# Editing an antibody against a Pacificispira thioesterase

This site on the thioesterase from Pacificispira spongiicola poses a problem of mixed chemistry. Greasy side chains from a helix and a strand lie close to acidic residues and exposed backbone, so a binder has to cover the oily surface without leaving polar groups stranded. Every structure and outcome here is computed, and none has been checked by experiment.

The target sequence: MLPNDGDLSLPLSLACPIEWTDYNGHMNVAYYARAFDIASAAFLSSTESPAAPLTLLRSRIDYRREVLEGAELRFDIRILPSAPDSGPHLAIFMMARPENGAESYLAAVEQREFRRP

The starting antibody Fv: VH: QVQLQESGPGLVKPSETLSLTCTVSGGSITTSVYLWGWIRQPPGKGLEWIGSIYNRGRTAYNPSLKSRVTISVDTSKNQFSLKMNSMTAADTAVYYCARLLRDVPVGGVTLTWTDRAYWGQGTLVTVSS VL: QSALTQPPSVSGAPGQRVAISCTGSSAYIGAGSKVHWYQQLPRTAPKLLIYGNTFRPSGVPDRFSGSQSGTSASLVITGLQPEDEADYFCQSYNSSTRITVFGTGTKVTVL

Co-folded model of the target and the binder:
Amino acid sequence: MLPNDGDLSLPLSLACPIEWTDYNGHMNVAYYARAFDIASAAFLSSTESPAAPLTLLRSRIDYRREVLEGAELRFDIRILPSAPDSGPHLAIFMMARPENGAESYLAAVEQREFRRP
Amino acid sequence: QVQLQESGPGLVKPSETLSLTCTVSGGSITTSVYLWGWIRQPPGKGLEWIGSIYNRGRTAYNPSLKSRVTISVDTSKNQFSLKMNSMTAADTAVYYCARLLRDVPVGGVTLTWTDRAYWGQGTLVTVSS
Amino acid sequence: QSALTQPPSVSGAPGQRVAISCTGSSAYIGAGSKVHWYQQLPRTAPKLLIYGNTFRPSGVPDRFSGSQSGTSASLVITGLQPEDEADYFCQSYNSSTRITVFGTGTKVTVL
């Protein structure tokens, strides 16, 4: 569910921009997916890059709660065990902290698998 | 919780080489996304970045100090170290090791790695005859 | 030399508002670089106060706020408290050069 302390949790932060929200001020579901892509790309680019770009094979997003404009999005990323004949398998936890100072909550979780490099 | 602790001599003679070591506990230095830095502060003055290391050996140095500074990492001891040649009285300062924040531009936005920075307590290094 | 420039000092009475500027070139502020702020209490190591221009780490009071516009950033303290008397430094990181720069520092005095 939530990431464990420390080992593979690599938080990345951005604010939910108004451009990502619908007219009710809630982050559009398409932008949940875009945010996960951004977090994944940042994580992969910061580790020793493979010789070729990885191809996303599968993504599953569990949408938990709404995100409002200005909320701080923090992405905790965990490398999951994968079969020897498969590519990397990541779990990405989208944590949100409202502008009003309320406690952070889990907004969404993505599991994504890449093609064998 | 990550903790950093500086170790090394507090007194160095002019022209000699300073060697300091930062020991990291409560987290692994092998995580390639973090920026591990050395910063100094002369008494009563501001903070001066000396250099940083990440990604198992990639370094960056303050251009004004680059010719006499080397930063290295020992992953087996979870430590990183500072070596500074040709010390002078102007190098007298408190020396800190730190895990610093870095920014990553991607996908039209800029992300900040982690919401936490960690600093050692600092060690005074005096350069005196 | 020419780094991030801050006023040497600012002061205010308890309960007042003070602002600290941090000015640099586009190499250090803007264009993909974020400004982080540190509080340094006497005889202690710096402590992260604001990151990513505007975000507060857990445990930092909401009377501290940050902003950035153009090649300038600002730290604002409202409701000034005696314990806020400290040195404050801005910091940036240039991802292209991998250079970290600290501001010249500002002493905040509570009158």
């Amino acid at each position: 569910m939530l990431p464990n302390d420390g080992d593979l949790s690599l938080p990345l932060s951005l604010a939910c921009p108004i451009e990502w929200t619908d007219y009710n001020g809630h982050m559009n579901v398409a932008y949940y997916a875009r945010a996960f892509d951004i977090a994944s790309a940042a994580f992969l680019s910061s580790t020793e890059s493979p010789a070729a770009p990885l191809t996303l094979l599968r993504s599953r997003i569990d949408y938990r709660r709404e995100v409002l404009e200005g909320a701080e999005l923090r992405f905790d990323i965990r490398i999951l065990p994968s079969a020897p004949d498969s590519g990397p398998h990541l779990a990405i936890f989208m944590m949100a902290r409202p502008e009003n100072g309320a406690e952070s909550y889990l907004a969404a979780v993505e599991q994504r698998e890449f093609r064998r490099p | 919780q990550v903790q950093l602790q500086e170790s090394g001599p507090g007194l160095v003679k002019p022209s000699e080489t300073l060697s300091l070591t930062c020991t990291v506990s409560g987290g692994s230095i092998t995580t390639s996304v973090y920026l591990w830095g050395w910063i100094r502060q002369p008494p009563g003055k501001g903070l001066e970045w000396i250099g940083s290391i990440y990604n198992r050996g990639r370094t960056a140095y303050n251009p004004s100090l680059k010719s006499r500074v080397t930063i290295s990492v020992d992953t087996s001891k979870n430590q990183f170290s500072l070596k500074m040649n040709s010390m002078t009285a102007a190098d007298t300062a408190v020396y800190y090791c730190a895990r610093l924040l870095r920014d990553v531009p991607v996908g039209g936005v800029t992300l900040t790695w982690t919401d936490r920075a960690y600093w050692g307590q600092g060690t005074l290094v005096t350069v005196s005859s | 030399q020419s780094a991030l420039t801050q006023p040497p000092s600012v002061s205010g009475a308890p309960g007042q508002r003070v602002a600290i500027s941090c000015t640099g070139s586009s190499a250090y502020i803007g264009a993909g670089s974020k400004v982080h702020w540190y509080q340094q209490l006497p005889r202690t190591a710096p402590k992260l106060l604001i990151y990513g221009n505007t975000f507060r780490p857990s445990g930092v009071p909401d009377r501290f706020s940050g902003s950035q516009s153009g090649t300038s950033a600002s730290l604002v303290i409202t409701g000034l408290q005696p314990e806020d008397e400290a040195d404050y430094f801005c910091q940036s990181y240039n991802s292209s050069t991998r250079i970290t720069v600290f501001g010249t520092g500002t002493k905040v005095t509570v009158l």

Residues are numbered sequentially along each chain, not by an antibody scheme. Antibody residues are marked heavy or light. At the start, heavy CDR-H3 pairs with the target's backbone at P11 and S13 and covers a hydrophobic patch around L12, L14, I38 and A42, while light CDR-L2 sits by L14, A15 and E72. Each mutant is compared with the baseline, the best design so far.

1. How does heavy V106->F stack up against the baseline in predicted binding? Roughly level. The CDR-H3 valine rests against the target's helix at I38 and A42. The phenylalanine mutant cannot be placed reliably, so the tie is uncertain and says little about whether a ring fits. Valine stays.

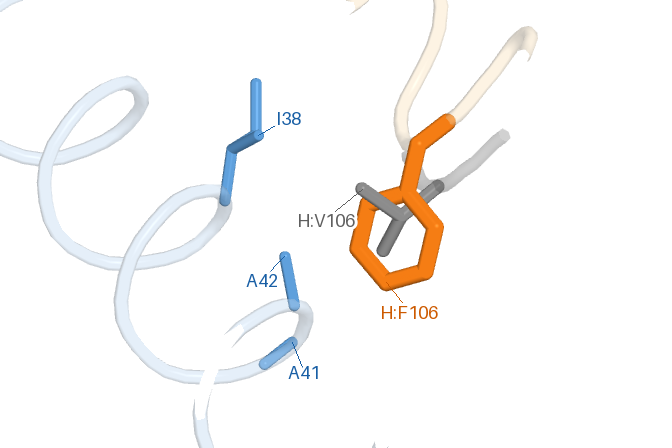
Heavy V106->F beside target I38, A41 and A42, with the old side chain gray, the new one orange and target residues blue. In every panel, a dashed line is a polar contact in that particular model; only those that persist from model to model count as bonds in the text.

2. Is light F55->W a neutral change for predicted binding? No, it is detrimental. This CDR-L2 phenylalanine lies against the target's L14, A15 and E72. With tryptophan, the model finds no dependable arrangement. The larger ring may be too bulky here, and the baseline stands.

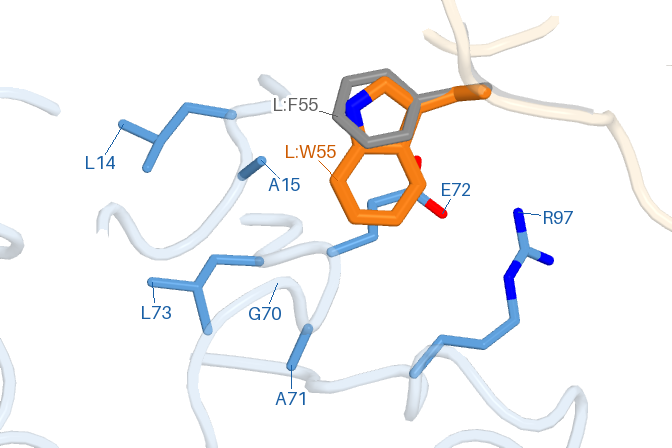
Light F55->W, laid onto the earlier design's pose, near target L14, A15 and E72.

3. Is the light F55->L mutant predicted to be the better binder? Yes. Leucine keeps contact with the target's L14 and E72 but lets go of A15. Meanwhile, heavy V109 reaches L14, heavy W113 reaches P11, and heavy T114 loses its backbone hydrogen bond to P11. Together with the tryptophan result, this suggests that a smaller hydrophobic side chain settles more easily against the strand. This mutant becomes the baseline.

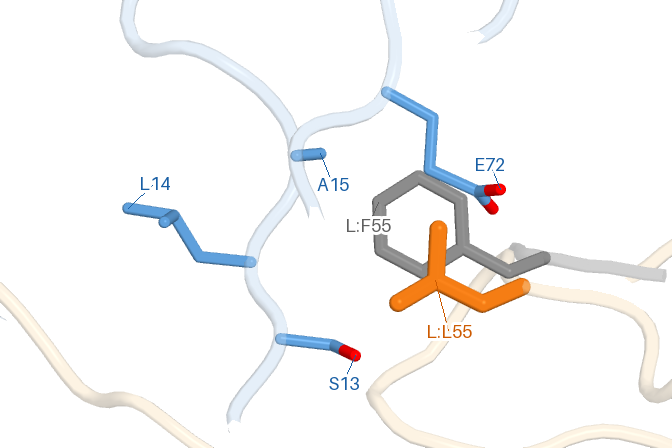
Light F55->L beside target S13, L14, A15 and E72.

4. Does light T54->Y leave predicted binding intact? No, it impairs it badly. The CDR-L2 threonine only grazes the target's A15, and the tyrosine mutant has no trustworthy pose. Crowding is plausible, since a faint contact need not mean spare room, but no contacts confirm it. Threonine stays.

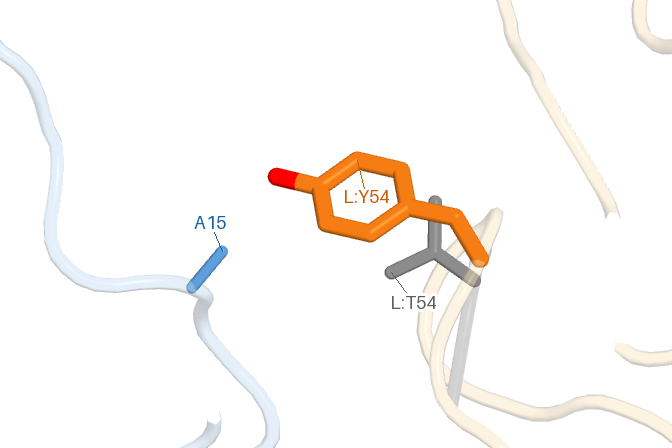
Light T54->Y near target A15.

5. Does heavy V109->T strengthen or weaken the modelled complex? It weakens it greatly. In the baseline, this CDR-H3 valine nestles among the target's L14, W20 and I38. Threonine is nearly the same shape but swaps a methyl for a hydroxyl, and its placement is uncertain. A short polar group probably fares poorly among these greasy neighbors. The edit is dropped.

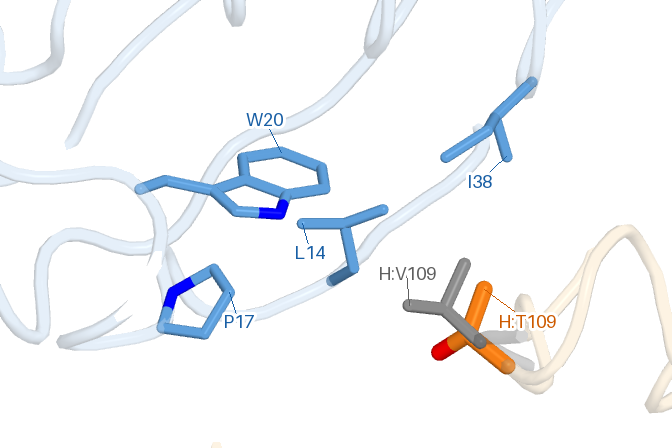
Heavy V109->T among target L14, P17, W20 and I38.

6. If you are weighing an order for heavy R102->N, should you expect better or worse binding? Worse. The CDR-H3 arginine leans on the target's S46, whereas asparagine makes no lasting contact. Heavy V33 also loses S46, and heavy D115 loses P11. The long side chain seems to support its neighbors as well as reaching the target, so it stays.

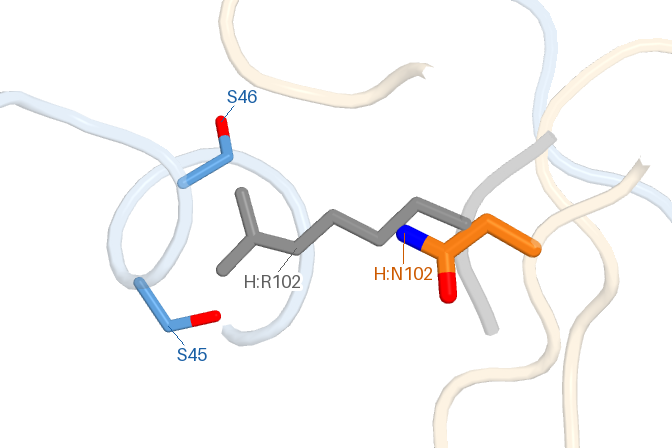
Heavy R102->N near target S45 and S46.

7. Where does heavy T110->W stand against the baseline in predicted binding? Far behind. This CDR-H3 threonine just brushes the target's S13 and L14, and the tryptophan mutant cannot be positioned with confidence. Such slight contacts do not explain the drop, though a large ring might disturb the loop's shape. The baseline is unchanged.

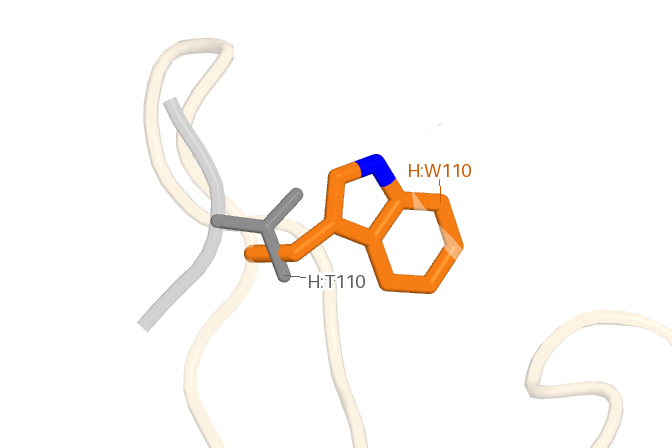
Heavy T110->W, with no target residue close enough to be drawn.

8. Is heavy V109->Y neutral as far as predicted binding goes? No, it is beneficial. Tyrosine gives up valine's contact with the target's L14, keeps W20 and I38, reaches P17, and forms hydrogen bonds to E19 and W20. Heavy L111 also gains contact with A42. Unlike threonine, tyrosine can apparently cover the greasy surface while carrying its hydroxyl out to polar partners. This is the new baseline.

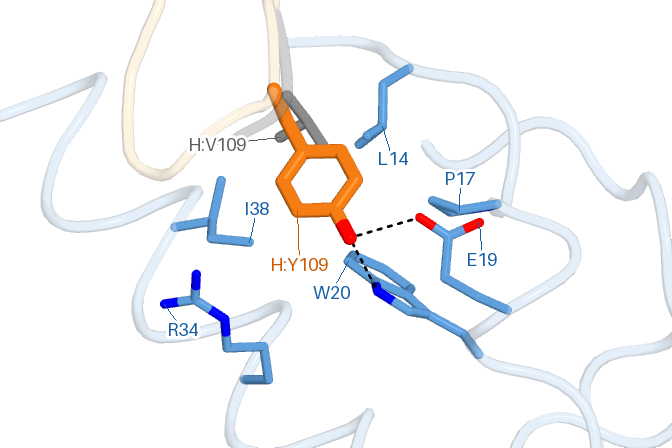
Heavy V109->Y among target L14, P17, E19, W20 and I38.

9. Is heavy G27->R predicted to make a better binder? No, a comparable one. The CDR-H1 glycine has no regular contact with the target, and arginine only skims D7 and L10. A positive charge near an aspartate looks attractive, but no salt bridge appears. Glycine stays.

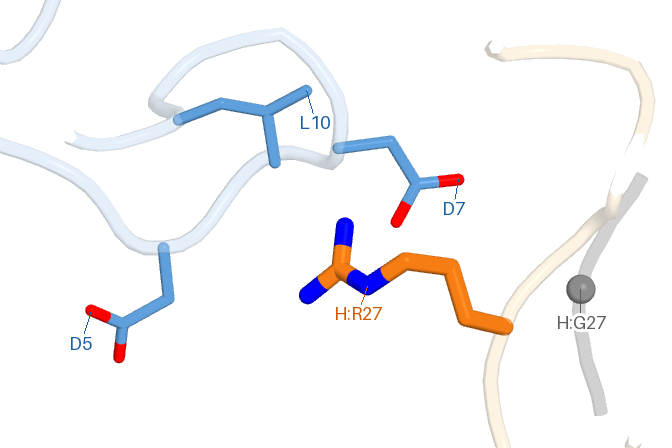
Heavy G27->R near target D5, D7 and L10.

10. Does predicted binding survive light Y51->K intact? No, it suffers. This framework tyrosine lies against the target's S13. Lysine makes a hydrogen bond to S13 and a salt bridge with E72, but heavy L111 loses contact with L14. The new polar bonds may not repay the lost packing and the cost of pulling charges out of water. Tyrosine stays.

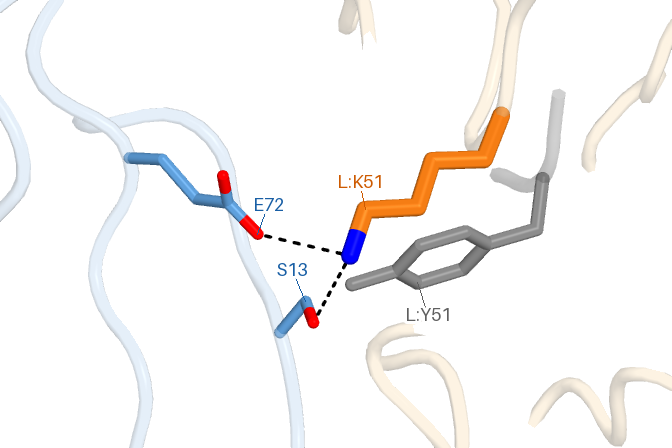
Light Y51->K beside target S13 and E72.

11. Does heavy Y109->N strengthen or weaken the predicted complex? It weakens it. Asparagine touches the target's L12 and I38 but loses tyrosine's contacts with P17 and W20, along with the hydrogen bonds to E19 and W20. Heavy L111 also comes away from F75. As with threonine, polarity without a sizable hydrophobic surface seems a poor match, and tyrosine is kept.

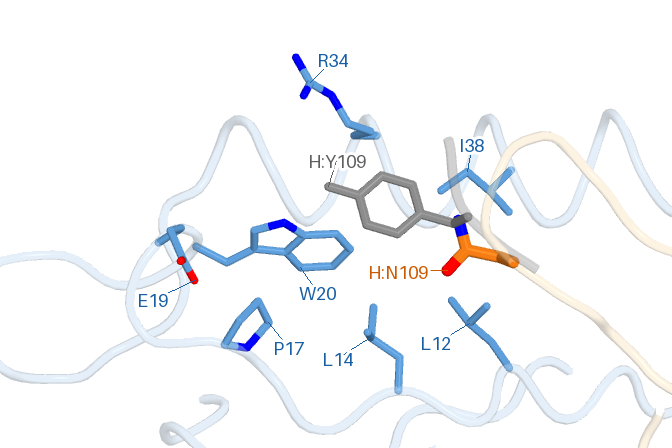
Heavy Y109->N among target L12, P17, E19, W20 and I38.

12. Would an order for heavy S32->T bring better or worse predicted binding? Neither, about the same. Both serine and threonine at this CDR-H1 position make only glancing contact with the target's S46 and T47. The extra methyl seems to find little to do, so serine stays.

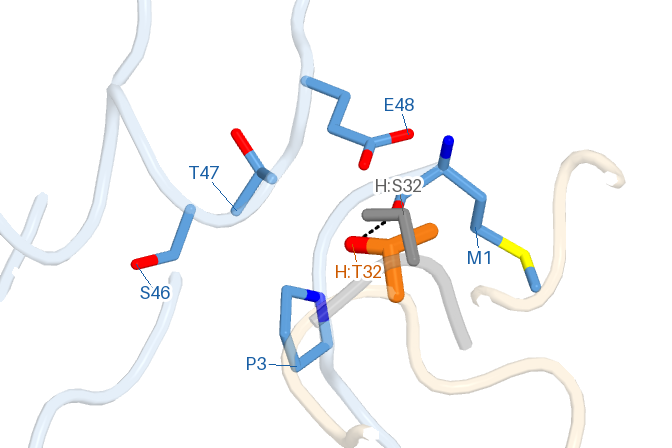
Heavy S32->T near target S46, T47 and E48.

13. How does heavy S32->A compare with the baseline in predicted binding? Roughly level. Alanine trades serine's faint contacts with the target's S46 and T47 for firmer contact with T47. The hydroxyl appears dispensable in this baseline, but removing it gains nothing, and the edit is not kept.

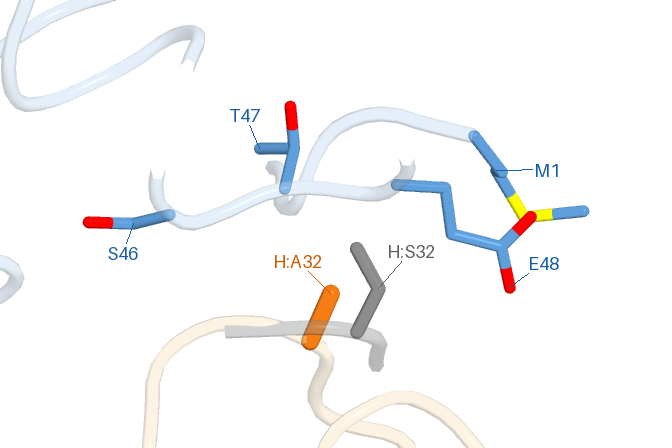
Heavy S32->A near target S46, T47 and E48.

14. Is heavy V106->T a neutral change for predicted binding? Yes. Valine now touches the target's I38, A41 and A42, and threonine keeps I38 and A42. The same swap is very costly at heavy 109, which suggests that heavy 106 is more exposed and can keep a hydroxyl in water. Valine stays.

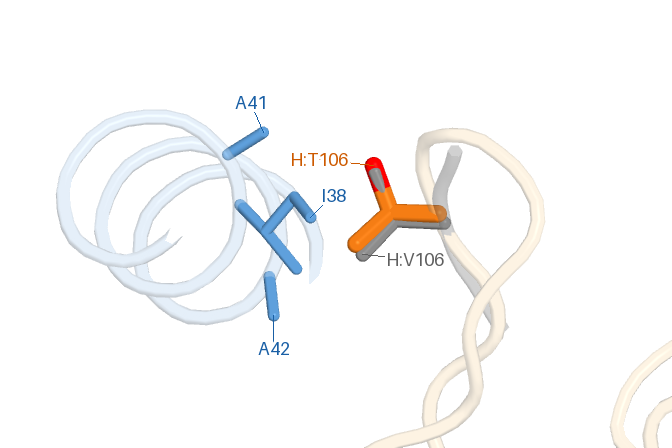
Heavy V106->T beside target I38, A41 and A42.

15. Is the heavy Y34->Q mutant predicted to be the better binder? Yes. The CDR-H1 tyrosine touches the target's L10 and forms a hydrogen bond to D5, while glutamine keeps only the L10 contact. The contacts do not explain the gain, although a slimmer, more flexible side chain may fit more comfortably. The edit is carried forward.

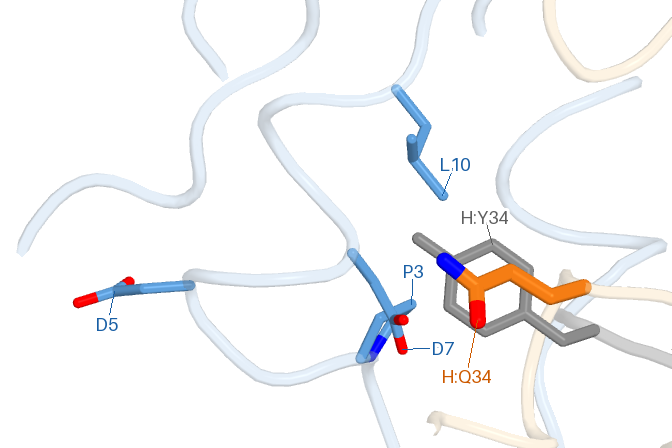
Heavy Y34->Q near target P3, D5, D7 and L10.

The best design overall combines light F55->L, heavy V109->Y and heavy Y34->Q. It is predicted to bind far better than the start, with moderate confidence in the modelled interface.

Its sequence: VH: QVQLQESGPGLVKPSETLSLTCTVSGGSITTSVQLWGWIRQPPGKGLEWIGSIYNRGRTAYNPSLKSRVTISVDTSKNQFSLKMNSMTAADTAVYYCARLLRDVPVGGYTLTWTDRAYWGQGTLVTVSS VL: QSALTQPPSVSGAPGQRVAISCTGSSAYIGAGSKVHWYQQLPRTAPKLLIYGNTLRPSGVPDRFSGSQSGTSASLVITGLQPEDEADYFCQSYNSSTRITVFGTGTKVTVL

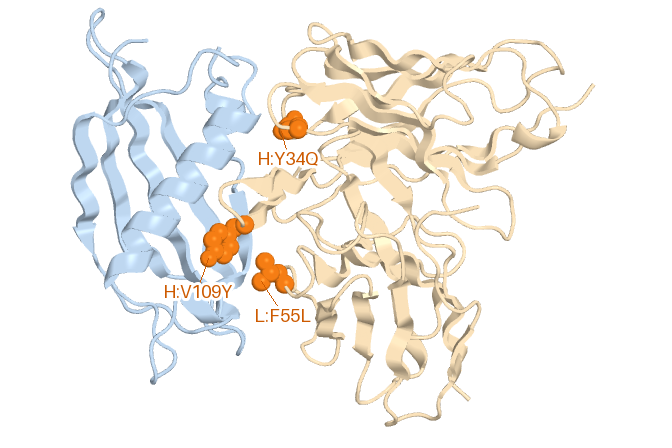
The whole final complex, with the target pale blue, the binder pale orange and side chains that differ from the start as orange spheres.

So what does this target want? The predictions favor an interface carried by heavy CDR-H3. Heavy L111 and W113 supply hydrophobic bulk across the target's L10, L12, L14, I38 and F43, while heavy T112 and T114 pair with its backbone at S13 and P11, the latter bond present again in the final model. These positions are never edited, so their role is inferred from contacts. Heavy 109 does best with tyrosine, which offers a ring for P17, W20 and I38 and hydrogen bonds to E19 and W20.

Around that core, the predictions favor a compact hydrophobic leucine at light 55, tyrosine at light 51, the long arginine at heavy 102 and glutamine at heavy 34. Heavy 27, 32 and 106 look indifferent to the edits tried, with some doubt over phenylalanine at heavy 106. The changes to avoid are short polar side chains at heavy 102 and 109, large rings at light 54 and heavy 110, tryptophan at light 55, and trading the light 51 ring for a salt bridge.